The starting design is a 78-residue minibinder that lies against a helical face of aminoglycoside 6-adenylyltransferase from Staphylococcus aureus.

Target: HNYTDFIDKDNVVDNNFSPDDSKYWLKEPYQKLFDECINEFYWVSTYVMKGLWRNQLLYAFDHLNICREMLLLMLAWDKGHLLDYKVNFGKNYKYLTNHMSKSEENNLISTYPTLNSSEIKKSLYKMIIFFDDITKSVSDKCDLIYDGKQYLEVKKYIGFDYIN

Starting binder: SDESDFVKQDITFFIKFKVDLLKANKKSLSKAKLKEKVEEVLEFLQDILERNKGSFPSDEEADRFFSDAKRKIEQVLQ

Here is the predicted structure of the unmutated complex.
């Protein structure tokens, strides 16, 4: 869990005193931040399968949700570009779908599974494909480097046929 | 190729993925955090061994393959 909004309790930033919303605007991605999101998504995705192989449904689902947080961040970067990053998508991205096409929204909704092994695996496959598509879009929009090697490696791994 | 060749190729691909990602992030991870991640990858390797040992022609071949994979993972800490 390298991605978190949990900060050191001694370093809590009090944003409630700002009279405008600009402090909460989405930061435009730079190469290192973009890479960190990509690395977190693909690293954690393998833990979803590890959980499923160990019959640890809650563990697998928790890691699927971490993958979804990275997908949501990438979607936010993609949609934020159209708004010149002058946008607050809200806590837990609650306003993000207001900026998505119906097709994109349906794609995202389709990644929320019934809590069982088969549906979690299907969700992960959908998420990986969607994440790759959106990452390419952000790469193009923000002039960032994305070579897609991790996508190919993880897609092969998820399809790895050594489980019963 | 036979079943063990496919299994070896898939495991090698997985290990390369994990090792390459750790190497690319080595400068931004503390030594303690990097060691933690390496230990996590070794746990993956142990799980993979347990699930796939029967696909190898012998226990000796499986042990040799997994010892080599373990060494490659641990080299990240060098």
């Amino acid at each position: 869990h390298n991605y978190t909004d949990f900060i050191d309790k001694d370093n809590v930033v009090d944003n409630n005193f700002s009279p405008d919303d600009s402090k909460y605007w989405l930061k435009e991605p730079y190469q290192k931040l973009f890479d960190e999101c990509i690395n977190e998504f693909y690293w954690v995705s393998t833990y979803v399968m590890k959980g499923l192989w160990r019959n640890q449904l809650l563990y697998a689902f928790d890691h699927l949700n971490i993958c979804r947080e990275m997908l949501l961040l990438m979607l936010a970067w993609d949609k934020g570009h159209l708004l010149d990053y002058k946008v607050n998508f809200g806590k837990n991205y609650k306003y993000l779908t207001n900026h998505m096409s119906k097709s994109e929204e349906n794609n995202l909704i389709s990644t929320y599974p019934t809590l069982n092994s088969s549906e979690i695996k299907k969700s992960l496959y959908k998420m990986i494909i969607f994440f790759d598509d959106i990452t390419k879009s952000v790469s193009d929009k923000c002039d960032l480097i994305y070579d897609g090697k991790q996508y190919l490696e993880v897609k092969k791994y998820i399809g790895f046929d050594y489980i019963n | 190729s036979d079943e063990s060749d496919f299994v070896k190729q898939d495991i090698t691909f997985f290990i390369k993925f994990k090792v390459d990602l750790l190497k690319a992030n080595k400068k931004s991870l503390s030594k303690a955090k990097l060691k933690e991640k390496v230990e996590e990858v070794l746990e993956f390797l142990q799980d993979i061994l347990e699930r796939n040992k029967g696909s190898f022609p012998s226990d000796e071949e499986a042990d040799r393959f997994f010892s080599d994979a373990k060494r490659k993972i641990e080299q990240v800490l060098q």

The binder's first helix sets F13, F14, F17 and L21 along a largely aromatic stretch of the target that includes Y42, W43, T46 and Y157. Its second helix adds F44 against target Y47 and K50, and salt bridges to target K50 and R54. All structures and effects on binding described here come from a prediction model, not from laboratory tests.

## Candidate 1

In S28Q/K33S/K37M, only the binder's K37 starts with a steady contact, against target W43. The candidate underperforms badly in silico. It has no reliable placement on the target, and the swaps cannot be judged separately.

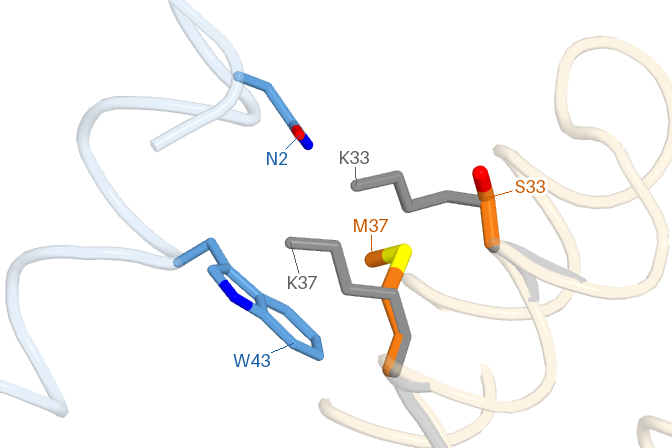
K37M and K33S are overlaid on the earlier pose with target N2 and W43, showing old side chains in gray, new ones in orange and target residues in blue. Throughout, dashed lines are the polar contacts of just the one model drawn; a bond that most other predictions lack is treated as absent in the text.

## Candidate 2

L21N/K37M changes two neighbors of target W43, with L21 also touching target N39. The pair is predicted to be deleterious. No dependable pose emerges; a polar asparagine may cover the tryptophan less well than leucine, though K37M could also be responsible.

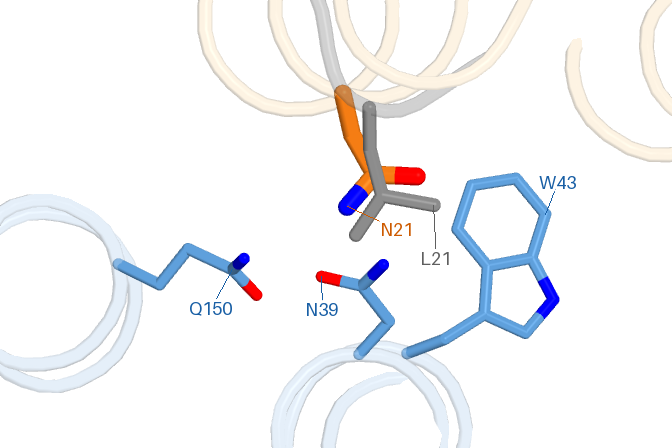
L21N is shown with target N39, W43 and Q150.

## Candidate 3

F44Y adds a hydroxyl to a ring resting against target Y47 and K50. The modelled interface deteriorates. The pose becomes uncertain, perhaps because the hydroxyl lacks room or a hydrogen-bond partner.

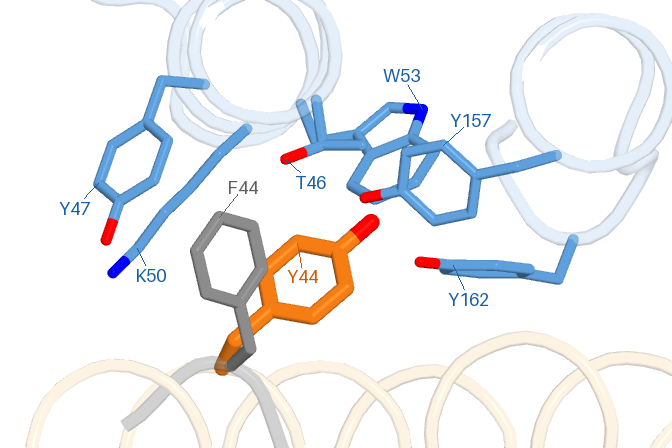
F44Y is overlaid on the earlier pose near target Y47, K50 and W53.

## Candidate 4

N25Q lengthens an amide that hydrogen-bonds to target N39. It outperforms the start in silico and becomes the running best. Q25 lies against target N39 and Q150, hydrogen-bonding to the backbone of the first and also to the second. The extra methylene probably supplies the reach to bridge them. The binder shifts too, moving its F13 onto target Y157 and F160.

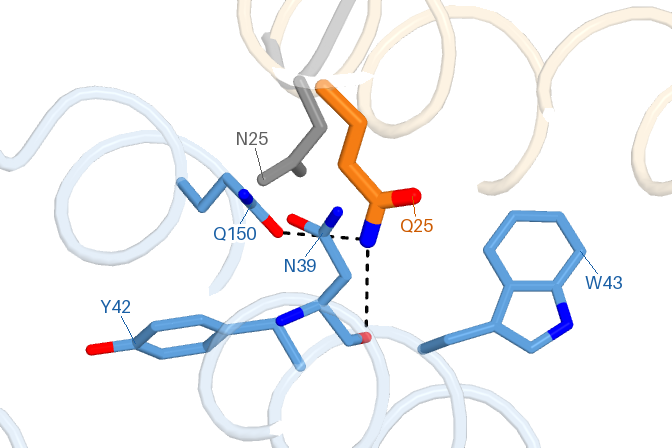
N25Q is shown with target N39 and Q150, the old binder overlaid on the new pose.

## Candidate 5

D10R/K37R replaces an aspartate with no steady contact in the current pose and a lysine that grazes target W43. The modelled interface improves greatly, and both swaps join the running best. R10 lies against target F160 and Y162, hydrogen-bonding to the latter's backbone. R37 rests on target W43 and forms a salt bridge with target E40. Arginine can both cover a ring and reach a polar partner, which may help at either site.

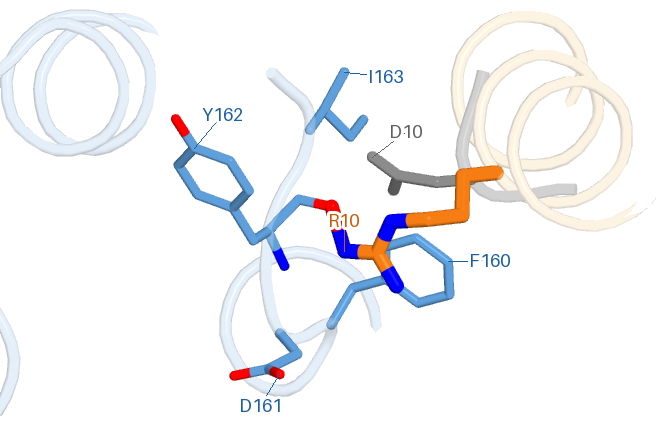
D10R is shown with target F160, D161, Y162 and I163, the old binder overlaid on the new pose.

## Candidate 6

I48V trims a side chain that touches target I163. The swap is predicted to be deleterious. Valine keeps that contact, but the binder's F14 loses its own with I163 while R10 and I11 gain one. The smaller residue may disturb the local fit.

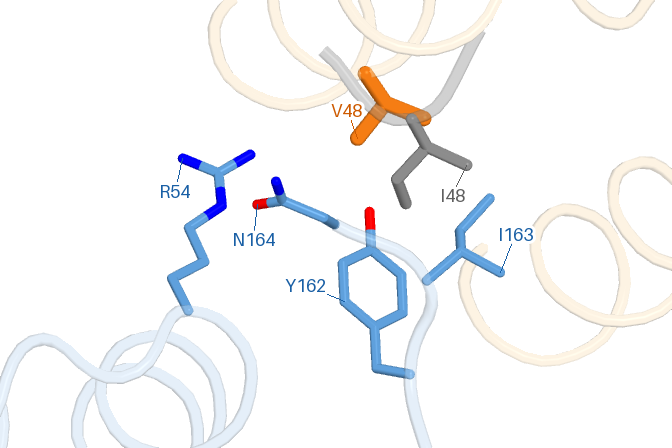
I48V is shown with target R54, I163 and N164.

## Candidate 7

Q25K/I48L/R51Y alters the bridge between target N39 and Q150, the contact with target I163, and an arginine beside the like-charged target R54. This combination underperforms by a wide margin in silico. Its placement is unresolved. Lysine cannot accept hydrogen bonds as glutamine does, which is one possible cause among the three swaps.

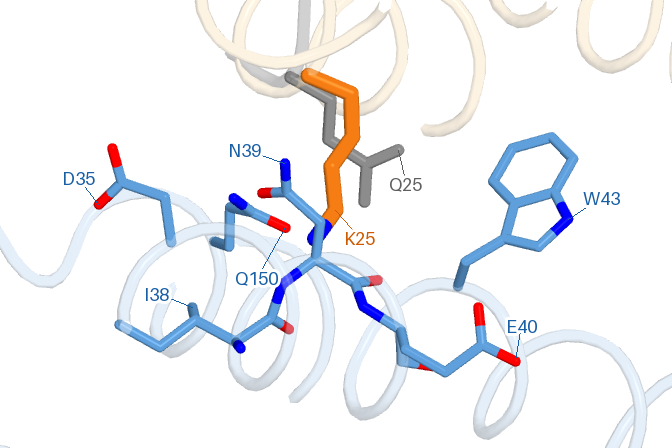
Q25K is overlaid on the earlier pose near target N39 and Q150.

## Candidate 8

In F14Y/F17Y/L29D, F14 starts against target Y157 and I163, F17 against target T46, E153, V154 and Y157, and the loop residue L29 just brushes target N39. The modelled interface deteriorates sharply. No pose can be trusted. Burying hydroxyls may be costly, as may charging the loop.

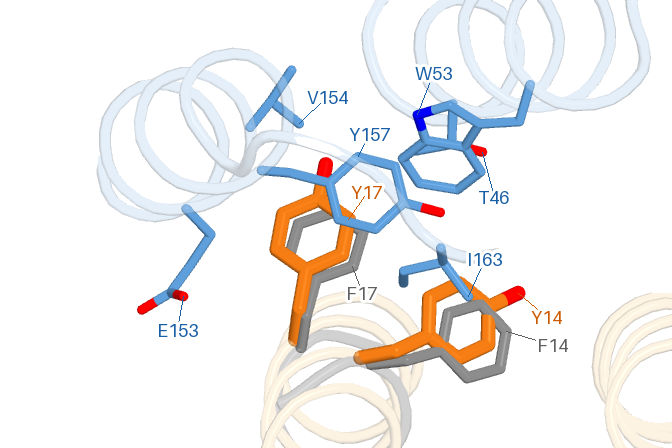
F14Y and F17Y are overlaid on the earlier pose among target T46, V154, Y157 and I163.

## Candidate 9

L21S/Q25I replaces a leucine touching target W43 and Q150, along with the glutamine linking target N39 and Q150. The result is predicted to be strongly deleterious. The binder finds no settled position, plausibly because serine offers little nonpolar surface and isoleucine has no side-chain hydrogen bonds.

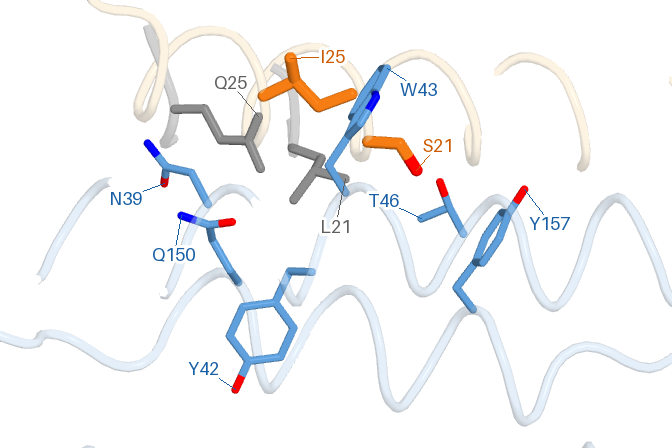
L21S and Q25I are overlaid on the earlier pose near target N39, W43 and Q150.

## Candidate 10

L29V shortens the loop leucine that brushes target N39. In silico, it underperforms severely. V29 has no steady contact, and the binder's N52 loses a hydrogen bond to the backbone of target N164. These changes hardly explain so large a drop; the leucine may help shape the binder itself.

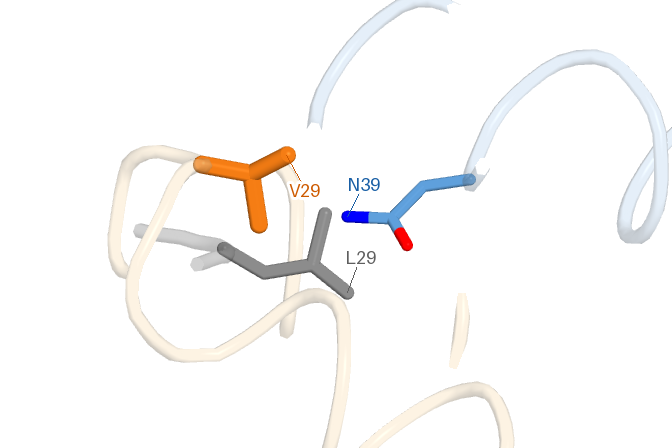
L29V is shown with target N39.

## Candidate 11

F17L/S28T/R51E changes the ring among target T46, E153, V154 and Y157, a serine touching target D35 and hydrogen-bonded to N39, and the arginine beside target R54. The set is predicted to be beneficial and enters the running best. L17 keeps the ring's partners and adds target M49, while T28 makes a backbone hydrogen bond with target K32. E51 turns a likely repulsion into a salt bridge with target R54. That is an appealing explanation, but no swap is tested alone.

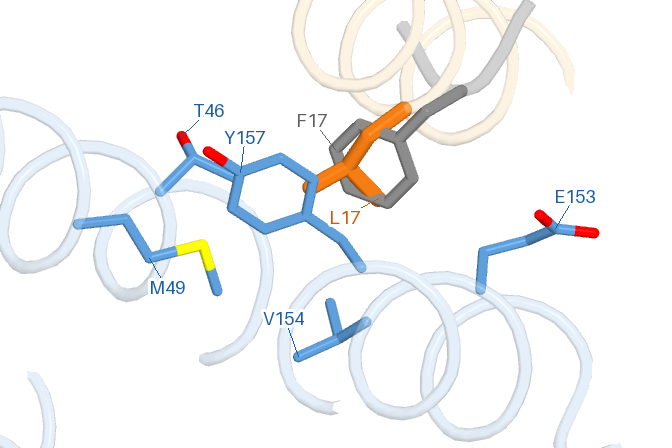
F17L is shown with target T46, M49, E153, V154 and Y157.

## Candidate 12

R10Q/D20R/R37S removes two arginines: R10, now touching target W53 and F160 and paired with D161, and R37, which engages target W43 and E40. It also reverses the charge of D20 beside target E153. The modelled interface deteriorates. Q10 and S37 still touch their tryptophans, but both salt bridges vanish, and R20 sits near target K149. The candidate seemingly gives up attractions while trading one repulsion for another.

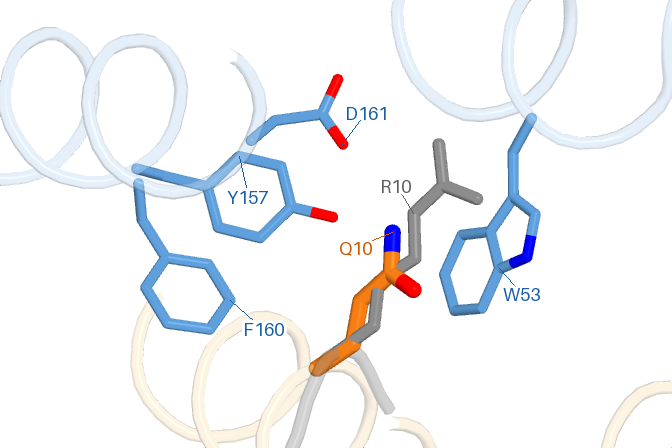
R10Q is shown with target W53, F160 and D161.

## Candidate 13

In F6Y/L21S/R37H, F6 starts against target F160 and N164, L21 among target Y42, W43, Q150 and V154, and R37 at target W43 and E40. The candidate underperforms in silico. In a shifted pose, Y6 only grazes target D161, and H37 keeps target W43 without the salt bridge. S21 hydrogen-bonds to target N39 and Q150 but leaves Y42 and V154. The new bonds apparently do not repay these combined losses.

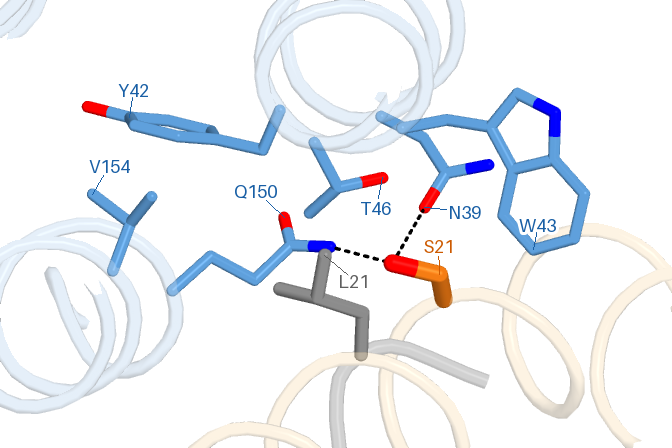
L21S is shown with target N39, Y42, W43, Q150 and V154.

## Candidate 14

F6Y/F13M changes two rings on target F160, with F6 also touching target N164 and F13 touching target K156 and Y157. The pair is predicted to be neutral, so the running best stands. Y6 retains only target N164, while M13 keeps target Y157 and F160. Flexible, nonpolar methionine seems an adequate substitute for the ring.

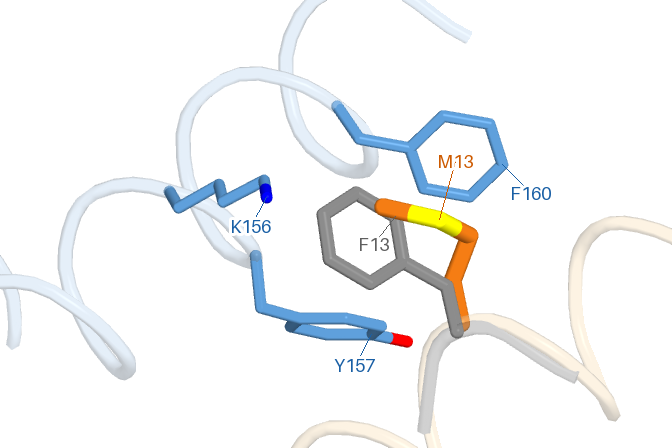
F13M is shown with target K156, Y157 and F160.

## Candidate 15

K27P replaces a first-helix lysine that has no steady target contact. The swap is predicted to be highly deleterious. No reliable pose remains. Proline lacks the backbone NH that helices use for hydrogen bonding, so it probably distorts the binder.

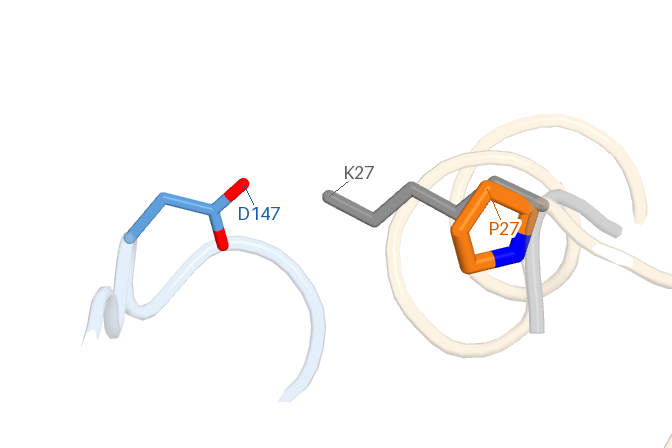
K27P is overlaid on the earlier pose with target D147.

## Candidate 16

In D5E/K18S/V41T, D5 has no steady contact, K18 touches target W43 and hydrogen-bonds to T46, and V41 rests on target W43. The modelled interface improves, giving a new running best. E5 makes no steady contact either, and S18 and T41 only skim target W43. Elsewhere, the binder's R10 and D47 fit closer against target D161 and R54, respectively. The contacts do not clearly explain the gain, though removing the lysine may ease crowding.

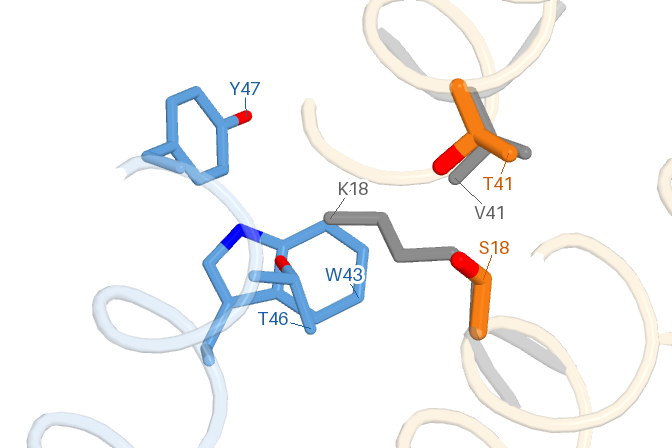
K18S and V41T are shown with target W43, T46 and Y47.

## Candidate 17

L17K/F44I changes the leucine surrounded by target T46, M49, E153, V154 and Y157, and the ring on target K50, W53 and R54. It underperforms heavily in silico. K17 forms a salt bridge with target E153 and keeps Y157, but abandons the rest of the pocket. I44 touches target Y47 and K50, losing W53 and R54. Lost nonpolar contact likely outweighs the new charge pair.

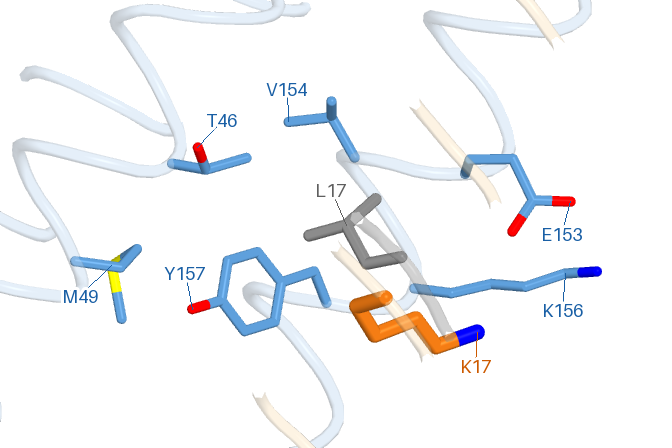
L17K is shown with target T46, M49, E153, V154 and Y157.

## Candidate 18

F14M/L21V replaces the ring contacting target T46, M49, K50, W53 and Y157, and the leucine among target Y42, W43, Q150 and V154. The modelled interface is about as good as before, and neither swap is kept. The binder shifts, placing M14 against target W53 and R54, and V21 against target Y42, W43 and T46. Both remain nonpolar, which may let them settle into an alternative fit.

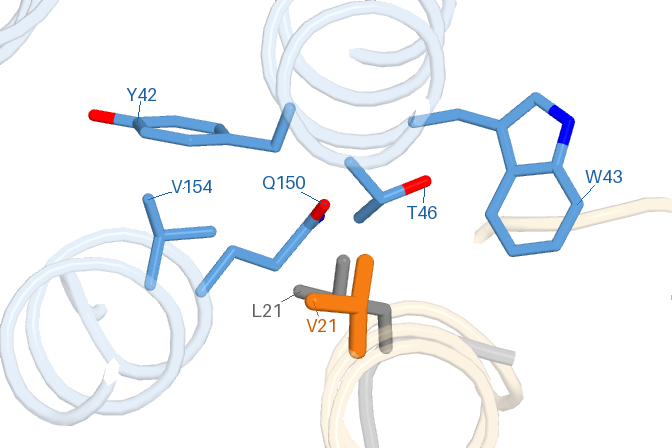
L21V is shown with target Y42, W43, T46, Q150 and V154.

## The best design

Candidate 16 is the best overall, carrying D5E/D10R/F17L/K18S/N25Q/S28T/K37R/V41T/R51E. It far outperforms the start in silico, and its interface is predicted with confidence.

Final binder: SDESEFVKQRITFFIKLSVDLLKAQKKTLSKAKLKERVEETLEFLQDILEENKGSFPSDEEADRFFSDAKRKIEQVLQ

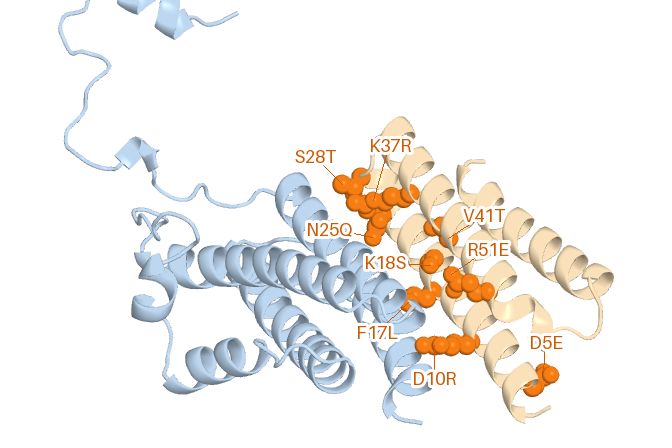
The final complex shows the target in pale blue, the binder in pale orange and the side chains changed from the start as orange spheres.

## What this target wants

The predictions favor a nonpolar center at binder positions 13, 14, 17 and 21, covering the target from Y42 and W43 across to Y157 and F160. Leucine suits 17 and 21, and phenylalanine suits 13 and 14, although methionine at 13 or 14 and valine at 21 are tolerated in the pairs tried. On the second helix, the model prefers F44 and I48 against target W53 and R54.

Around this center, it favors polar side chains with reach and matching charge. The binder's Q25 bridges target N39 and Q150, R10 pairs with target D161, R37 with target E40, and D47 and E51 with target R54. Of these, only Q25 is supported by a swap made alone.

The predictions argue against tyrosine at 44, valine at 29 or 48, and proline at 27. With less certainty, since other swaps accompany them, they also discourage polar or charged residues at 17 and 21 and the loss of either arginine at 10 or 37.